# Antibody variants against an AraC/XylS-type domain protein

The target is an HTH araC/xylS-type domain-containing protein from Eubacteriales.

Target sequence: MENVLLLRDNASGRKYSDILLKAKSYITENYMQEDMSLNRLASHVNMSPSYFSSVFSQESGMTFVEYLTEVRMDKAKELLMCSNQKTSEIGYQVGYKDSHYFNYIFKKTQKCSPKEYRLRGKKVPEINLLQKISNI

Starting antibody Fv, numbered sequentially along each chain: VH: QVQLQQSGAELMKPGASVKISCKATGYSFRGSYMEWVKQRPGHGLEWIGEIKPGKGETNYNEKFKGKATFTADTSSNTAYMQLSSLTSEDSAVYYCAREDPEDLGLIDYWGQGTSVTVSS VL: DIKMTQSPSSMYASLGERVTITCKASQDISTGLSWFQQKPGKSPKTLIYRASKLADGVPSRFSGSGSGQDYSLTISSLEYEDMGIYYCLQMYSSPYTFGSGTKLEIK

Predicted complex (target, then binder):
């Protein structure tokens, strides 16, 4: 009797941790697909969307949409710094089919436009290079 | 189901302050922007600002800085707007509205409105 | 601030008529525009967002179009329940700003 209750508690705790790891791995591999969704992720981990949403929020401290957006924005910032791609192409590469929506999300979450972000980043590398040269 | 229930009508004197509440049910309150909108008779609609309740992130229309203050209580899923130093120009209906957390830019639910009347 | 010039300010139309309401932004707002309907004594209701996307539960006779600075809301065949005041809102740049409204009356 007591062993069954302990096993169920242990299995539930480990199950939630394993589900979160599997979910985050799936997001990391698929964030760039526009149809990446709560339903698709819930199906991947064999859970209903509503139950999965609750577990994900409880275990990660943020909603699925917040987490996916963070992953997409981090990759967008990386592409802005490491390439000369148009912002519309970067939006597409990180999972947005609507470049106006990508610009809106980026501005709302990052507090500057993608163009402004790229401009700032180029100045930072140039400053570091000048500092490196002056130390010679 | 998503619902936004606002506090009742307020009859106020000039110079006073008022606090309007907006109780949210049926969604993740912490992760969604809450918009505040003013409607005066004959003046249409004005955006006052927004709050994201989780971290308390706010964005105010400059016109309302010093007039309006947003707060949120995530334990009761209630957003608040305080209006200070009331004048007759503050007499209006005030709405709260949710921006869809899964489709930013979509305002999908509105509160029923709170009438504030500033006498004289 | 982005100024939204909405026209007409009021209009009459007959049942079954095609109705078009316009908003012009003072600068490019990149389809960051929504349309709302407000009936007397009621809260606003979202019809269209991001210029052309139909909000859930909104009849298909409503459509939105436009880009850049010029946007329109169309009701393909006016119904009695469509009477009210219509507003546009830009959500491209803070502060978000509304048009002045269009009162639609049915003859």
């Amino acid at each position: 009797m007591e062993n069954v209750l302990l096993l169920r508690d242990n299995a539930s705790g480990r199950k939630y941790s394993d589900i979160l790891l599997k979910a985050k791995s799936y997001i990391t591999e698929n964030y760039m697909q526009e149809d990446m969704s709560l339903n698709r992720l819930a199906s991947h981990v064999n859970m209903s969307p509503s139950y999965f949403s609750s577990v994900f929020s409880q275990e990660s401290g943020m909603t699925f949409v917040e987490y996916l957006t963070e992953v997409r924005m981090d990759k967008a910032k990386e592409l802005l710094m490491c390439s000369n791609q148009k912002t519309s192409e970067i939006g597409y590469q990180v999972g947005y089919k609507d470049s106006h929506y990508f610009n809106y999300i980026f501005k709302k979450t990052q507090k500057c436009s993608p163009k402004e972000y790229r401009l700032r980043g180029k100045k930072v590398p140039e400053i570091n290079l000048l500092q490196k040269i002056s130390n010679i | 189901q998503v619902q936004l229930q606002q506090s009742g009508a307020e009859l106020m004197k000039p110079g006073a302050s008022v606090k309007i509440s907006c109780k949210a049910t049926g969604y993740s309150f912490r992760g969604s922007y809450m918009e505040w909108v003013k409607q005066r008779p004959g003046h249409g609609l004005e955006w006052i600002g927004e709050i994201k309740p989780g971290k308390g992130e706010t964005n105010y229309n400059e016109k309302f800085k010093g007039k309006a203050t947003f707060t949120a209580d995530t334990s009761s899923n209630t957003a608040y707007m305080q209006l200070s130093s009331l004048t007759s120009e503050d007499s209006a209906v005030y709405y709260c509205a949710r921006e869809d957390p899964e489709d930013l830019g979509l305002i999908d639910y509105w509160g029923q409105g709170t009438s504030v009347t500033v006498s004289s | 601030d982005i100024k939204m010039t909405q026209s007409p300010s009021s209009m009459y139309a007959s049942l079954g008529e095609r109705v078009t309401i316009t908003c012009k932004a003072s600068q490019d707002i990149s389809t960051g525009l929504s349309w709302f309907q407000q009936k007397p004594g009621k809260s606003p209701k979202t019809l269209i967002y991001r210029a052309s996307k139909l909000a859930d539960g909104v009849p298909s006779r409503f459509s939105g179009s436009g880009s850049g600075q010029d946007y329109s809301l169309t009701i393909s065949s006016l119904e009695y329940e469509d009477m009210g005041i219509y507003y546009c809102l830009q959500m491209y740049s803070s502060p978000y700003t509304f048009g002045s409204g269009t009162k639609l009356e049915i003859k």

All structures and effects described here are computed, not measured by experiment.

## Trial 1: heavy E102R, light S93L

Problem: What happens with heavy E102R in CDR-H3 and light S93L in CDR-L3?

Solution: Predicted affinity is much lower, so the starting design remains the parent. Heavy E102 rests against target V65, while light S93 grazes target K107. The variant has no reliable binding geometry, leaving both charge reversal and added bulk as possible causes.

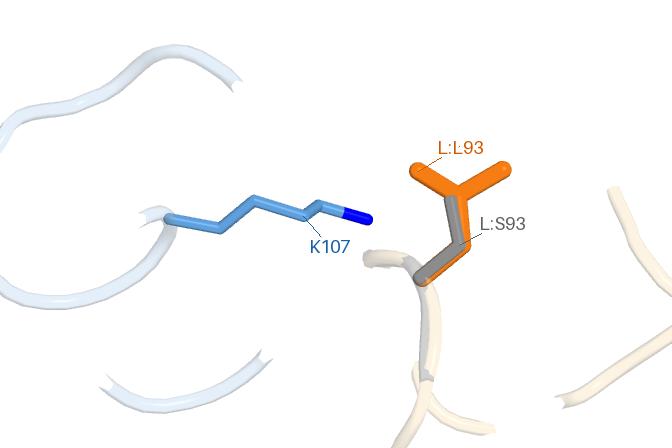
Light S93L near target K107, overlaid on the parent's pose, with the old side chain gray, the new one orange and target residues blue. The close-ups each come from a single predicted structure, whose polar contacts are dashed; the description keeps to bonds found in a majority of the models.

## Trial 2: light R50A/Y96F

Problem: How does the parent respond to light R50A/Y96F?

Solution: The pair is predicted to destabilize the complex severely. R50 in CDR-L2 lies against target Y101, and Y96 in CDR-L3 brushes target Y104 and K108. Alanine probably cannot replace arginine's long contact surface, but the variant's placement is too uncertain to tell.

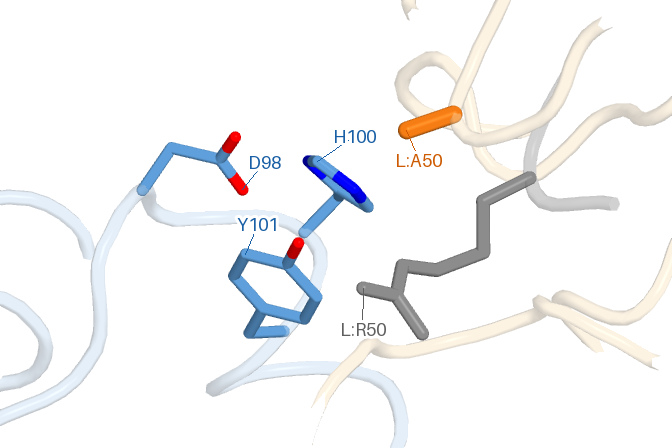
Light R50A with target D98, H100 and Y101.

## Trial 3: heavy G31H, light S30T

Problem: What do heavy G31H in CDR-H1 and light S30T in CDR-L1 do?

Solution: The variant ranks lower. Glycine only skims target E66, whereas histidine hydrogen-bonds to it and presses against both it and target T63. Threonine keeps serine's packing and backbone hydrogen bond with target H100. These contacts do not explain the decline.

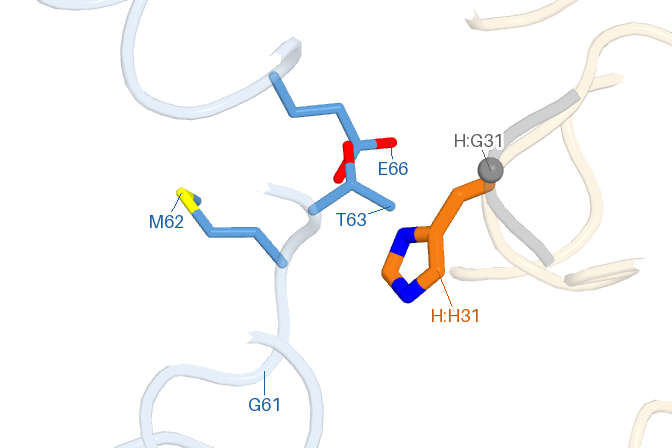
Heavy G31H with target G61, M62, T63 and E66.

## Trial 4: heavy G31R, light Y92L

Problem: What follows from combining heavy G31R with light Y92L?

Solution: The modelled interaction gets far weaker, with no dependable pose. Arginine could in principle pair with target E66, but may not fit where glycine sits. Light Y92 in CDR-L3 bonds to target K107 through the backbone, and its ring may help position that bond.

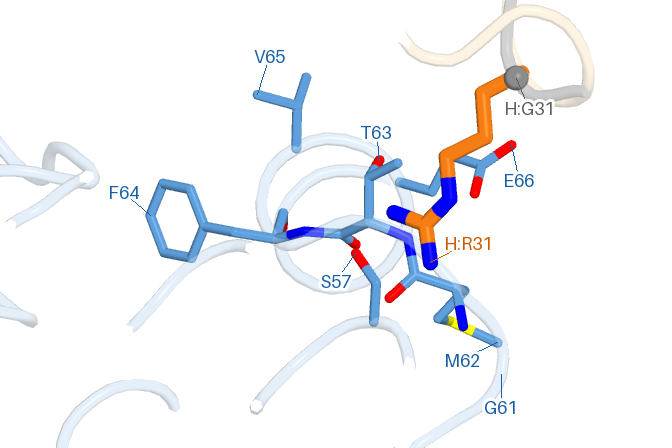
Heavy G31R overlaid on the parent's pose, near target T63, V65 and E66.

## Trial 5: heavy Y33Q, light S30R

Problem: How does heavy Y33Q fare alongside light S30R?

Solution: It ranks far lower, and its new contacts cannot be assigned. Heavy Y33 in CDR-H1 offers target K108 a flat ring that glutamine lacks. Arginine may also crowd target H100, beside light position 30.

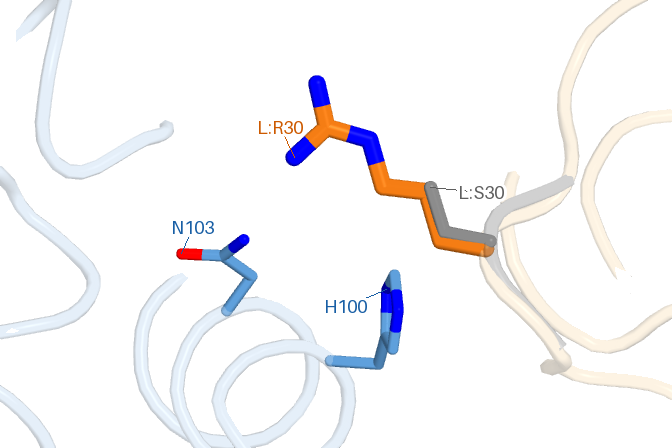
Light S30R overlaid on the parent's pose, near target H100 and N103.

## Trial 6: light S30G/Y92F

Problem: What comes of removing hydroxyl groups with light S30G/Y92F?

Solution: Predicted affinity is sharply lower, and the arrangement of the complex becomes uncertain. S30 and Y92 make backbone hydrogen bonds with target H100 and K107, respectively. Such bonds need no hydroxyl, so lost packing or altered loop shape may be responsible.

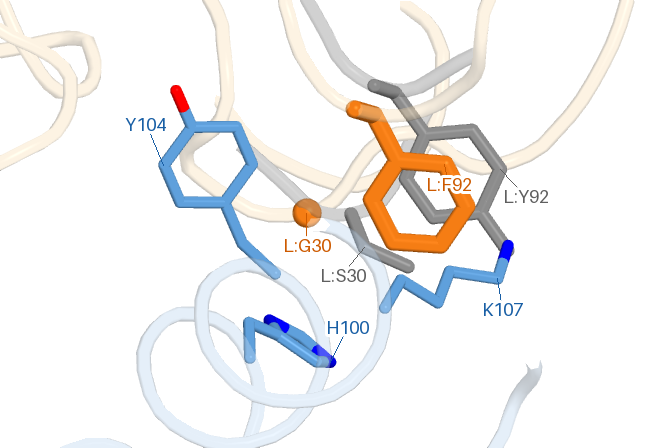
Light S30G/Y92F with target H100, Y104 and K107.

## Trial 7: light Y92W/Y96W

Problem: What is the effect of light Y92W/Y96W, both in CDR-L3?

Solution: The modelled interaction gets stronger, and this variant becomes the parent. W92 retains the backbone bond to target K107 and spreads its larger ring over target N103, K107 and S113. W96, like the tyrosine, only brushes target Y104 and K108. The hydrogen bond to target H100 shifts from light S30 to light T31. The broader packing at 92 is the likeliest explanation, though this trial does not separate the changes.

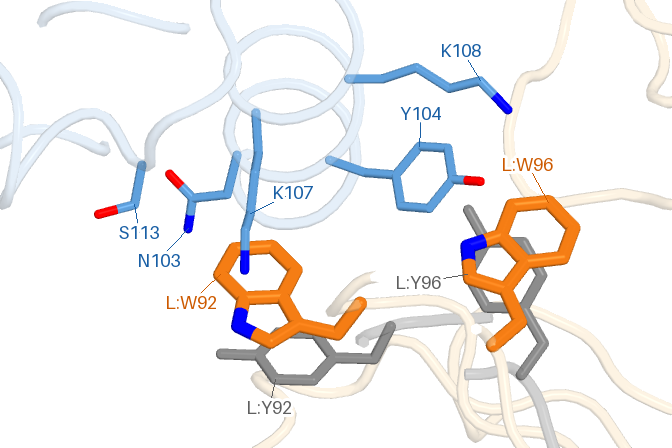
Light Y92W/Y96W with target N103, Y104, K107, K108 and S113.

## Trial 8: heavy R30N/L104N

Problem: How does the complex respond to heavy R30N/L104N?

Solution: These changes are predicted to destabilize it greatly, and no trustworthy pose emerges. R30 in CDR-H1 only skirts target G61 and E66. L104 in CDR-H3, however, nestles against target Y101, Y104 and I105, with a backbone hydrogen bond to Y101. Polar asparagine is plausibly a poor match for that hydrophobic patch.

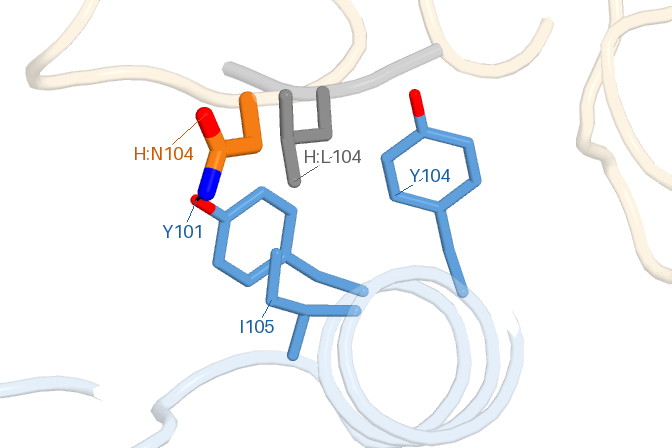
Heavy L104N with target Y101, Y104 and I105.

## Trial 9: heavy G31E/D103L

Problem: What does heavy G31E/D103L do?

Solution: The design ranks much lower and cannot be placed reliably. G31 has only glancing contact with target T63 and E66, as does D103 in CDR-H3 with target Y101. Glutamate might repel E66, but variants with histidine or arginine here also rank lower. Loop shape may therefore matter more than charge, although each has a second change.

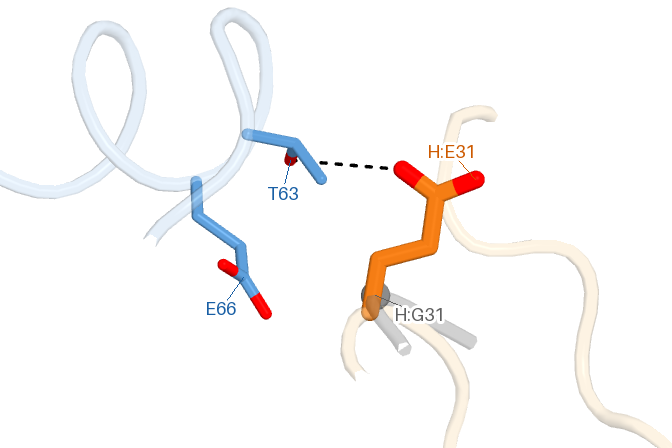
Heavy G31E with target T63 and E66.

## Trial 10: heavy E50Q/K52L

Problem: What happens when heavy E50Q/K52L neutralizes charges in CDR-H2?

Solution: Predicted affinity is far lower, with the binding mode unresolved. E50 forms a salt bridge with target K108, and K52 with target E66. Neutral replacements cannot form these ion pairs, which probably accounts for the loss.

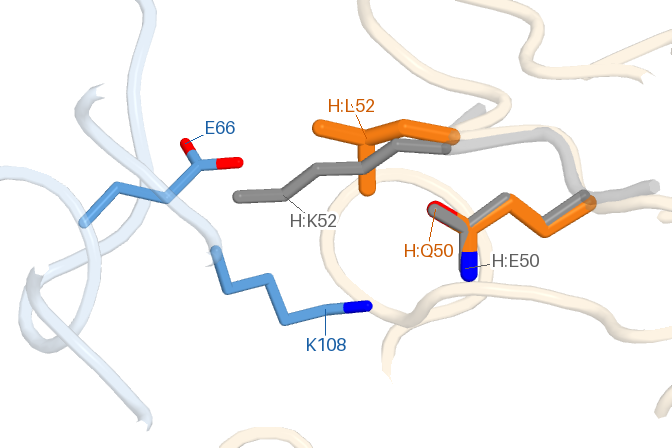
Heavy E50Q/K52L with target E66 and K108.

## Trial 11: light S30D

Problem: What does light S30D do on its own?

Solution: It is predicted to stabilize the complex and is carried forward. In the parent, serine makes only slight contact with target H100 and N103. Aspartate hydrogen-bonds to both, suggesting that a short acceptor suits this polar spot. Light T31 gives up its bond to H100, while heavy E35 gains a salt bridge with target K108.

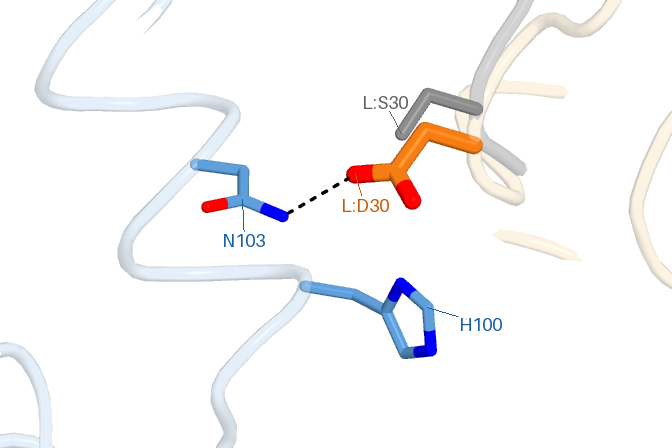
Light S30D with target H100 and N103.

## Trial 12: light D30S/W92Y

Problem: What if light D30S/W92Y restores the starting residues at these positions?

Solution: The modelled interaction gets much weaker, without a credible pose. The changes remove the carboxylate serving target H100 and N103 and shrink the ring covering target N103, K107 and S113. Light W96 remains, so it appears insufficient by itself.

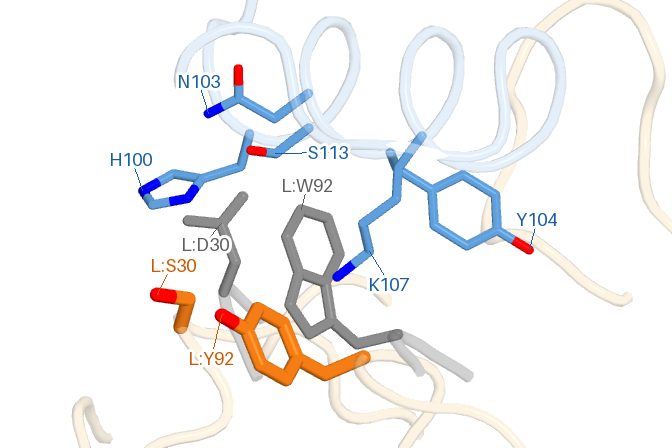
Light D30S/W92Y with target H100, N103, Y104, K107 and S113.

## Trial 13: heavy L106N, light G32A

Problem: How does heavy L106N in CDR-H3 fare with light G32A in CDR-L1?

Solution: Predicted affinity is higher, and both changes join the parent. Glycine has no lasting target contact, but alanine's methyl group meets target Y104, as light M91 now does too. The heavy E35 salt bridge disappears. Heavy position 106 has no persistent contact before or after. Snugger packing around target Y104 may explain the gain, though an indirect effect of N106 is possible.

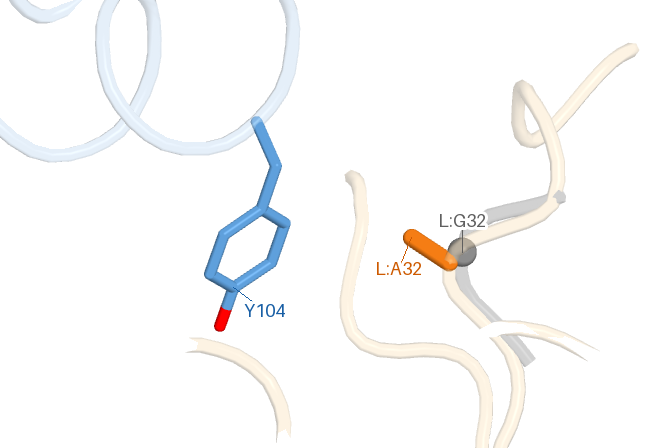
Light G32A with target Y104.

## Trial 14: light D30G/W92F

Problem: What results from the smaller residues of light D30G/W92F?

Solution: The variant ranks far below the parent. Glycine loses aspartate's hydrogen bonds to target H100 and N103. Phenylalanine keeps the backbone bond to target K107 but not tryptophan's broad packing. Light W96 replaces light A32 against target Y104, and heavy E35 again pairs with target K108, apparently without making up the loss.

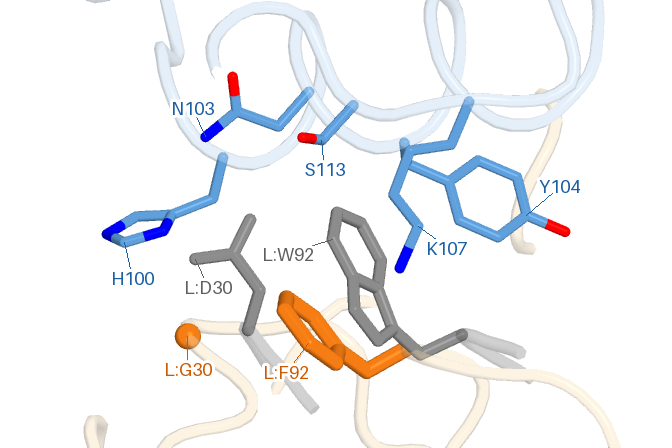
Light D30G/W92F with target H100, N103, Y104, K107 and S113.

## Trial 15: light M91R

Problem: What is the effect of light M91R in CDR-L3?

Solution: It is predicted to destabilize the complex. Methionine lies against target Y104. Arginine hydrogen-bonds to that tyrosine instead, but brings positive charge close to target K108, and heavy E99 stops packing against Y104. Repulsion and lost packing probably outweigh the new bond.

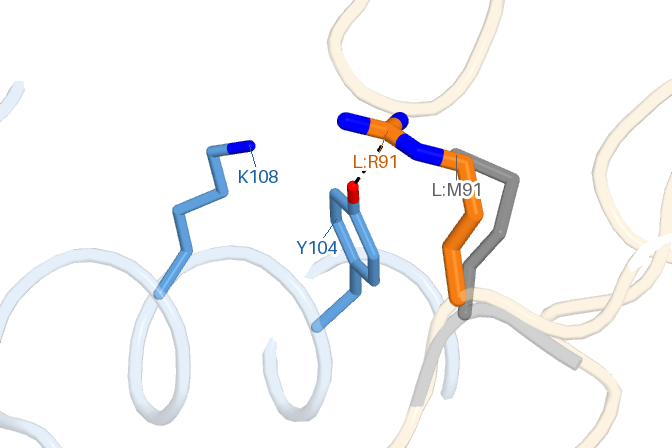
Light M91R with target Y104 and K108.

## Trial 16: light T31V

Problem: What does light T31V in CDR-L1 do?

Solution: Predicted affinity is essentially unchanged, and the parent keeps threonine. Both similarly shaped side chains rest against target H100, so the hydroxyl seems dispensable in this parent.

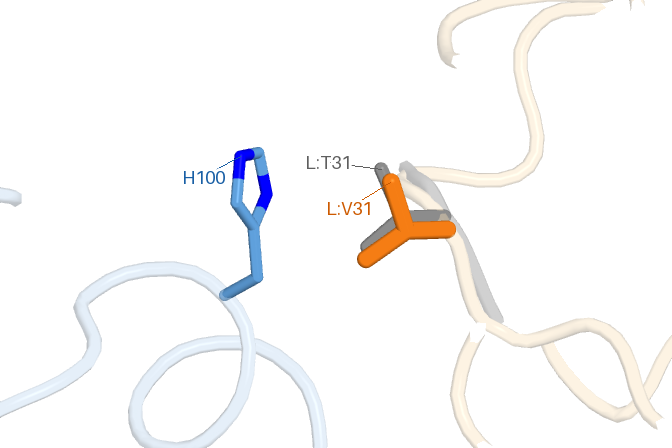
Light T31V with target H100.

## The final design

The best design comes from trial 13 and carries heavy L106N and light S30D/G32A/Y92W/Y96W. It ranks far higher than the start, and its interface is modelled with confidence.

Final sequence: VH: QVQLQQSGAELMKPGASVKISCKATGYSFRGSYMEWVKQRPGHGLEWIGEIKPGKGETNYNEKFKGKATFTADTSSNTAYMQLSSLTSEDSAVYYCAREDPEDLGNIDYWGQGTSVTVSS VL: DIKMTQSPSSMYASLGERVTITCKASQDIDTALSWFQQKPGKSPKTLIYRASKLADGVPSRFSGSGSGQDYSLTISSLEYEDMGIYYCLQMWSSPWTFGSGTKLEIK

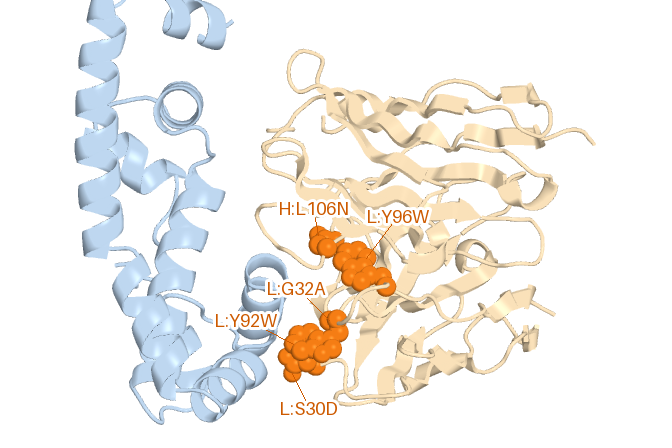
The final complex, with the target pale blue, the binder pale orange and side chains that differ from the start as orange spheres.

## What this target wants from a binder

The predictions favor hydrophobic packing around target Y101, Y104 and I105, on a helical surface. Heavy L104 covers all three, small light A32 and uncharged light M91 meet Y104, and light R50 lies against Y101. Nearby, they favor aspartate at light 30 for target H100 and N103, and tryptophan at light 92 for target N103, K107 and S113. Light 31 accepts threonine or valine.

Complementary charges complete the modelled interface. Heavy E50 and E99 pair with target K108, heavy E57 with target K111, and heavy K52 with target E66. Heavy Y33 adds a ring against K108, and heavy E102 contacts target V65.

The clearest thing to avoid is arginine at light 91, near target K108. With less certainty, because the changes come in pairs, the predictions also disfavor neutralizing heavy 50 and 52, making heavy 104 polar, replacing heavy G31 with larger residues, and shrinking light 30, 50 or 92.